A nanobody against a SnoaL-like protein from Rhodothermales

A tryptophan on a helix is the most distinctive residue of this site on a SnoaL-like domain-containing protein from Rhodothermales. Around it lie an aspartate, an alanine-rich helix and loops dotted with prolines. All structures and binding effects described here come from computation, and none has been measured.

Target sequence: MPYRPDIETTLARFADAWNTDDPDRRWSLVHSCAAGEVTYLGPASPRPVEGQAALAAFLGLPDDEPSDEPPHVEIGPIDLLHDWVRAAWRRTAGEEARTGLLVARVDREHRLVEILHFVD

Starting nanobody (VHH): QVQLVESGGGLVQAGGSLRLSCAASGFIDNLVFLAWYRQAPGKEREWVAAIYALLGITKYADSVKGRFTISRDNAKNTVYLQMNSLKPEDTAVYYCYVLTDERYWGQGTQVTVSA

Predicted structure:
Amino acid sequence: MPYRPDIETTLARFADAWNTDDPDRRWSLVHSCAAGEVTYLGPASPRPVEGQAALAAFLGLPDDEPSDEPPHVEIGPIDLLHDWVRAAWRRTAGEEARTGLLVARVDREHRLVEILHFVD
Amino acid sequence: QVQLVESGGGLVQAGGSLRLSCAASGFIDNLVFLAWYRQAPGKEREWVAAIYALLGITKYADSVKGRFTISRDNAKNTVYLQMNSLKPEDTAVYYCYVLTDERYWGQGTQVTVSA
């Protein structure tokens, strides 16, 4: 059964994985918050991202536009519906901000299994 | 299992060129990501260049765009970093990184660029 503090922890780790510049830390964070056969679908990827290693590499992709300030991702607040979560997503870099929505399914260990990422 | 050995570092004058190599000693299966990182004395390790094998794309840090080229030779299990127009600020230990279902780091090779 999903439990809100555990899901919030999972999504916090997922945001941290986006935000770190350390590939070892990113790998560890993705392994802690996502299932082994996780899938991610989003507008920046022409194909589904499948598996923890591919997800870790994908989250590390740099923006095409240069920025003086490092980007920062925040995830939340969340809404729960059984084993599905809906969460607000924001990415800021300097004065630029992008928003979106994450819709994800979690397993019994509260790990991300399926991630749908809509960007406004 | 897989060991990465970097080579090709050394001392070079500003404006010069070096080619770094990273040879894998074992069979690489399910390759996801190849990269070069560097670390200057007293600074944090920073990303330099990468090949995102599953996405078929190549990316460079802004500080090296147009000067450095990452490439690979799959038949030889080797990754390269061609470094042109070198500057003193490129002085660092350069590390090769390979990601499959596991993470692999090389031991590093020193690049020193004198003014």

Residues are numbered sequentially along each chain, not by an antibody scheme, and every mutation is in the binder. At the start, the binder's CDR3 and nearby framework meet the target's P23, D24 and W27. CDR3 also reaches target A53, CDR1 lies against A53 and A57, and CDR2 extends toward L61, P62 and D64.

The first step, D101→Y in CDR3, gives a much poorer predicted binder. The aspartate only grazes the target's W27, yet with tyrosine the complex has no reliable modelled arrangement. So faint a contact does not explain the loss, which may involve the shape of the loop.

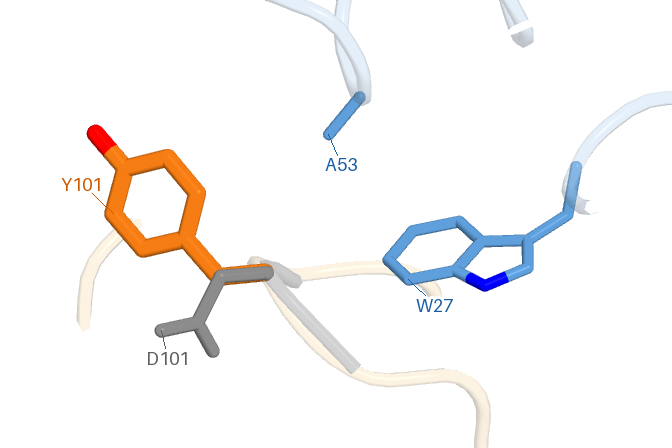
D101→Y near target W27 and A53, with the old side chain in gray, the new one in orange and target residues in blue. Only one of the repeated predictions is pictured each time, with dashes for its possible hydrogen bonds; some don't hold up in repeat predictions, and the text doesn't count them.

With Y52→F in CDR2, the design is a far poorer predicted binder. The tyrosine rests against target A57 and L61, whereas the phenylalanine variant finds no dependable placement. Only a hydroxyl is removed, which suggests that a polar group matters here alongside the ring.

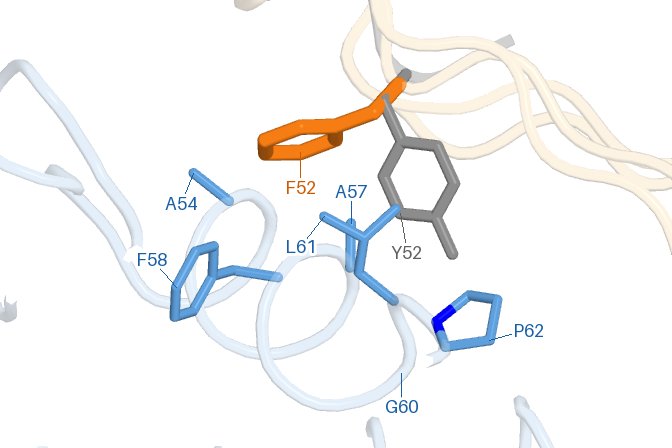
Y52→F among target A54, A57, F58, G60, L61 and P62.

Y97→S, at the base of CDR3, makes a much poorer predicted binder. The tyrosine lies against the target's P23, and without it the docking becomes uncertain. Aromatic faces pair well with proline rings, and serine is probably too small to supply that surface.

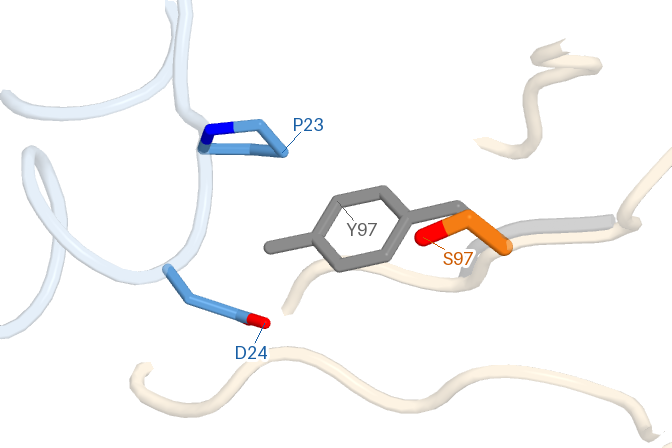
Y97→S near target P23 and D24, with the variant laid onto the earlier design's pose.

A far poorer predicted binder results from R103→L in CDR3. The arginine forms a salt bridge with target D24 and presses against both D24 and W27. Leucine offers a nonpolar surface but no charge to answer the aspartate, which may be why no trustworthy complex emerges.

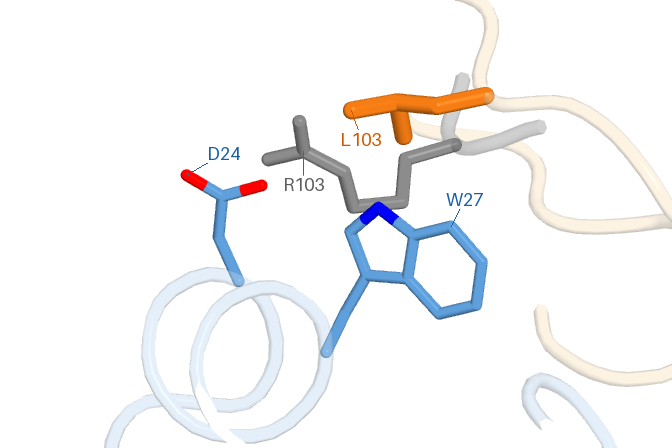
R103→L beside target D24 and W27.

After Y97→V, the nanobody is a much poorer predicted binder, with no settled position on the target. Valine is hydrophobic but short and branched, so covering the target's P23 appears to take more than nonpolar character.

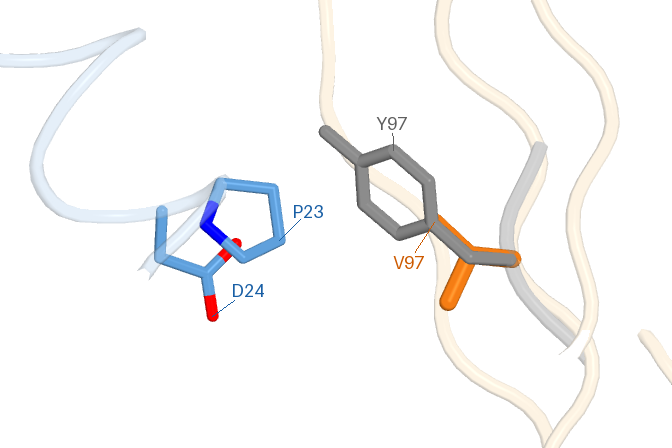
Y97→V near target P23 and D24, with the variant laid onto the earlier design's pose.

R103→F yields a far poorer predicted binder. A phenyl ring could in principle stack on the target's W27, but it cannot replace the salt bridge to D24, and the model finds no convincing fit. Together with the leucine result, this points to a need for the arginine's charged end.

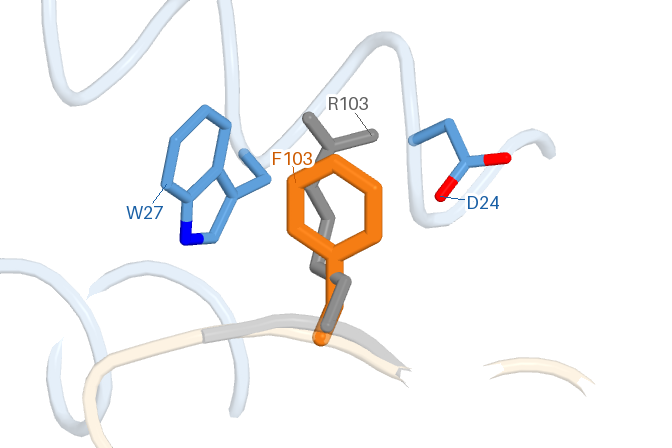
R103→F beside target D24 and W27, with the variant laid onto the earlier design's pose.

L99→F in CDR3 produces a much poorer predicted binder. The leucine sits against target A53, while the phenylalanine variant cannot be placed with confidence. A helix face built from alanine lets a partner come close, and the larger, rigid ring may not fit in that gap.

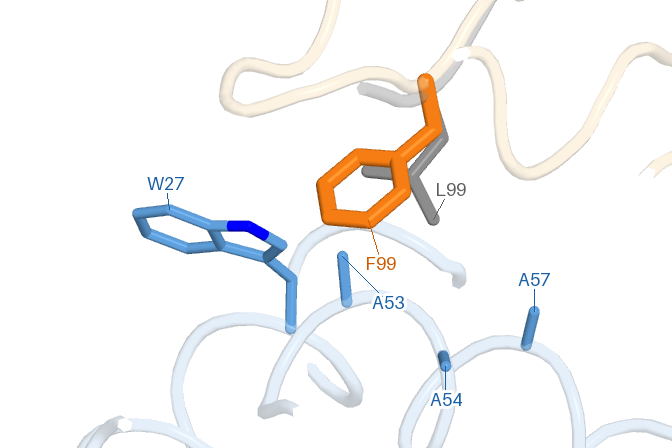
L99→F among target W27, A53, A54 and A57, with the variant laid onto the earlier design's pose.

With L54→P in CDR2, the design is a better predicted binder, and it becomes the best design so far. The leucine hardly reaches the target's A54, whereas the proline makes a backbone hydrogen bond with target R47. Its neighbours engage as well: binder Y52 now meets target A54, and binder L55 meets S45 and R47. Proline restricts the backbone, so it plausibly holds CDR2 in a shape that suits this target loop. The mutation is carried forward.

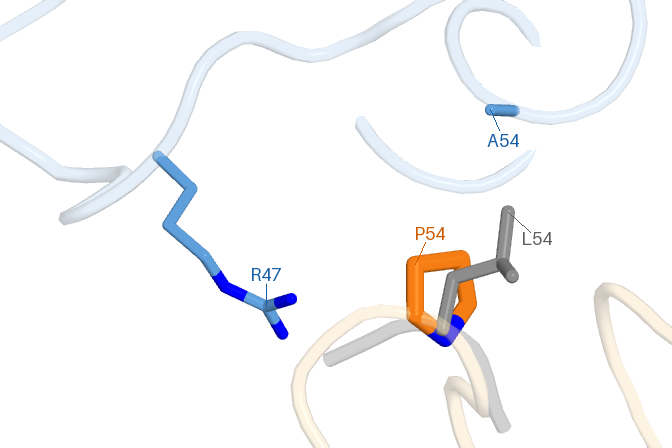
L54→P near target R47 and A54.

R103→S is a much poorer predicted binder than the best design so far. Serine hydrogen-bonds to target D24, but the salt bridge and the packing against D24 and W27 are gone. Elsewhere, binder E44 comes close to the like-charged target D21, and binder L55 leaves target S45. A short polar group seems no substitute for arginine's reach and charge.

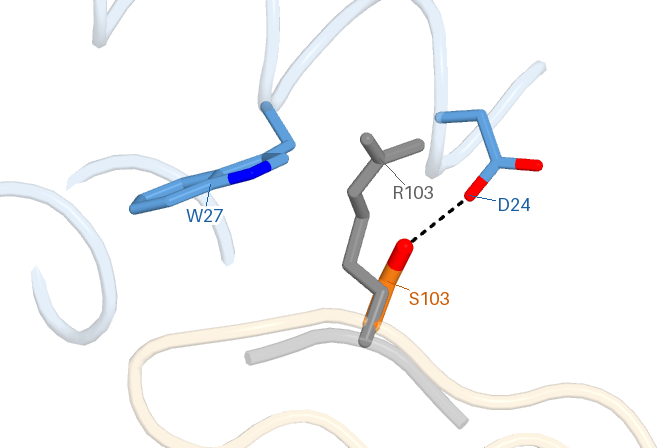
R103→S beside target D24 and W27.

V32→I in CDR1 gives about as good a predicted binder as before, and valine stays. Both side chains lie on target A53 and A54, so the extra carbon finds no new partner.

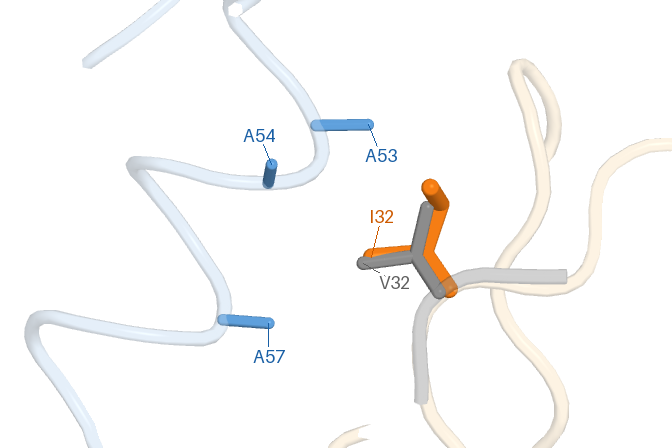
V32→I against target A53, A54 and A57.

The next step combines P54→G, Y97→H and L99→G, and the result is a far poorer predicted binder with no reliable docking. It replaces the proline that bonds to target R47, the tyrosine over P23 and the leucine that in this design touches both W27 and A53. Glycines remove packing surface and loosen loops, but the loss cannot be assigned to any one mutation.

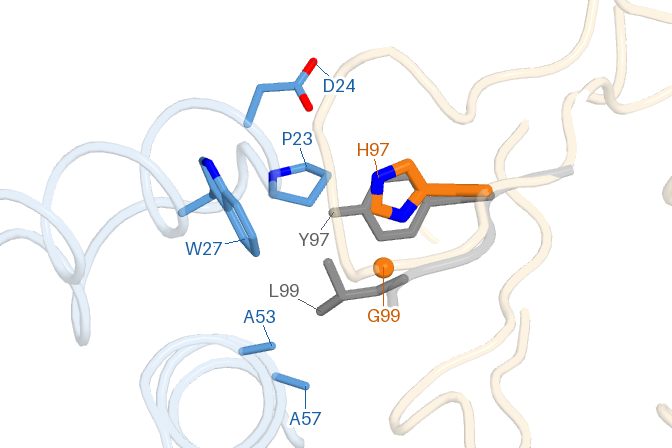
L99→G and Y97→H near target P23, D24, W27, A53 and A57, with the variant laid onto the earlier design's pose.

V32→M, E102→D and R103→L together make a much poorer predicted binder, whose placement is again uncertain. The valine had rested on target A53 and A54, the glutamate had only brushed W27, and the arginine had paired with D24. R103→L was damaging alone in the starting design and could account for this, so little is learned about the other two.

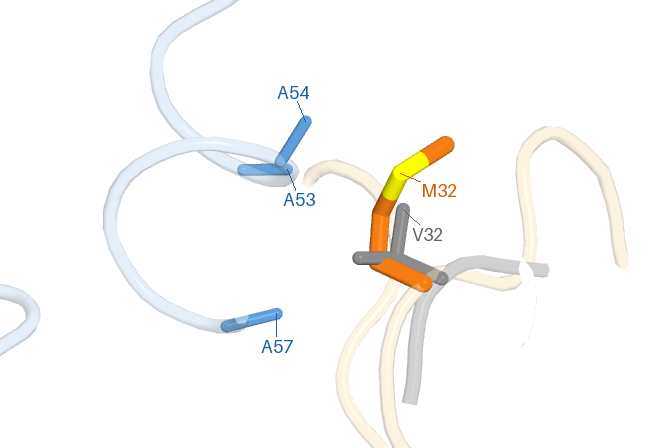
V32→M near target A53, A54 and A57.

A better predicted binder comes from F33→Y in CDR1, which is kept in the best design so far. Either ring lies on target A57, and the added hydroxyl has no evident hydrogen-bond partner on the target. The contacts leave this gain unexplained.

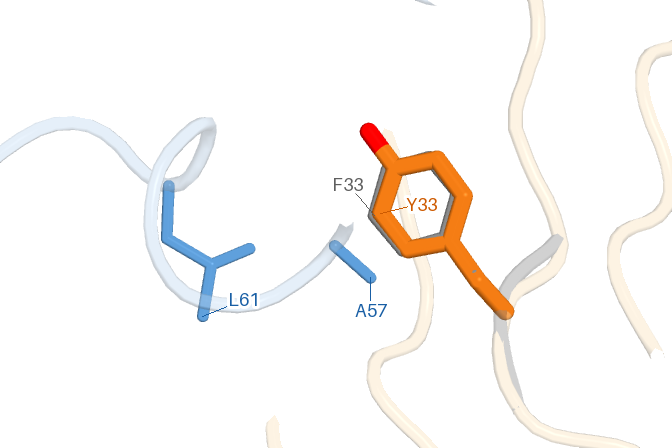
F33→Y near target A57 and L61.

With D29→G, Y52→H and L99→I, the nanobody is a better predicted binder, and all three are carried forward. Binder position 29, in CDR1, has no lasting contact with the target before or after. By now binder Y52 hydrogen-bonds to the backbone of target A54 and lies against A54, A57, F58 and L61, and histidine preserves all of this. Phenylalanine cannot make such a bond, which may explain its earlier result. Binder I99 touches target W27 and A53, where the leucine in the preceding best design touches only A53.

CDR2 also shifts its contacts: binder L55 trades target P46 for V49, and binder I57 picks up P46 and L61. Binder D62 loses touch with target P66. No variant isolates these mutations, so the gain belongs to the set.

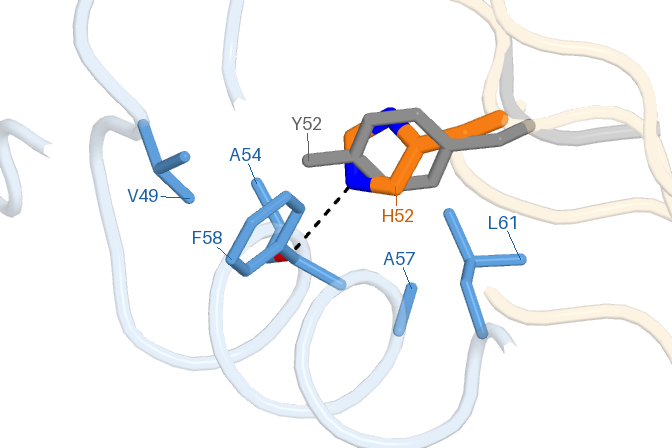
Y52→H among target V49, A54, A57, F58 and L61.

Y97→R gives a far poorer predicted binder. The arginine gains a salt bridge with target D24 but gives up the tyrosine's packing on P23 and its hydrogen bond to that residue's backbone. Binder R103 and W105 also stop packing against D24, and binder I99 leaves target A53. The new charge pair apparently comes at the cost of the surrounding fit.

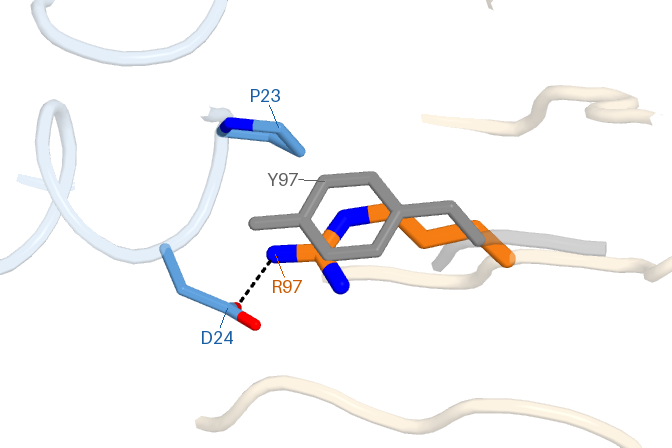
Y97→R near target P23 and D24.

G56→A in CDR2 leaves the design neither a better nor a poorer predicted binder, and it is not kept. The glycine just skims target R47, and the alanine has no persistent target contact. Binder W105 loses its packing against target D24, with little apparent consequence.

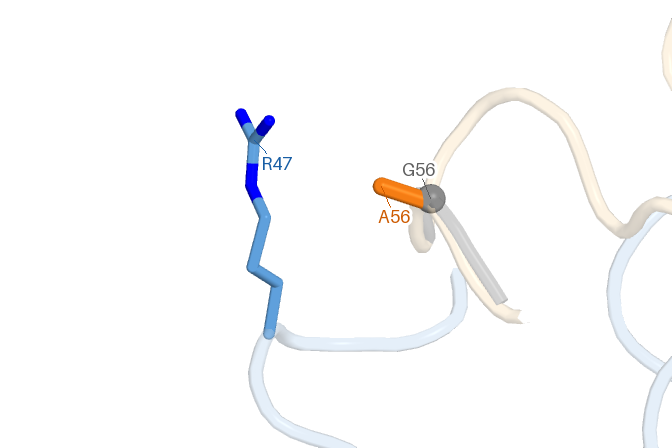
G56→A near target R47.

The best design overall carries D29→G, F33→Y, Y52→H, L54→P and L99→I. It is a far better predicted binder than the start, and its interface is modelled with confidence.

Final nanobody: QVQLVESGGGLVQAGGSLRLSCAASGFIGNLVYLAWYRQAPGKEREWVAAIHAPLGITKYADSVKGRFTISRDNAKNTVYLQMNSLKPEDTAVYYCYVITDERYWGQGTQVTVSA

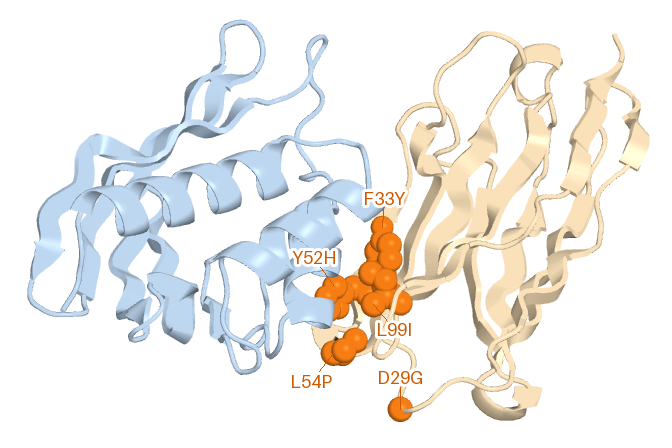
The whole final complex, with the target in pale blue, the binder in pale orange and the side chains that differ from the start as orange spheres.

Around the target's P23, D24 and W27, the predictions favor tyrosine at binder position 97 to cover the proline, and arginine at 103 to pair with the aspartate and lean on the tryptophan. Binder Y37 and W105 support this patch, although neither was varied. Along the target's alanine-rich helix, they favor valine or isoleucine at 32, leucine or isoleucine at 99, tyrosine at 33, and a ring that can hydrogen-bond, histidine or tyrosine, at 52. Proline is favored at 54, where the backbone meets target R47 and binder L55 and I57 pack alongside. Binder W47 against target P62 and the salt bridge from binder K59 to target D64 persist but are untested.

The predictions argue against small side chains or arginine at binder position 97, uncharged replacements at 103, phenylalanine at 52 or 99, and tyrosine at 101.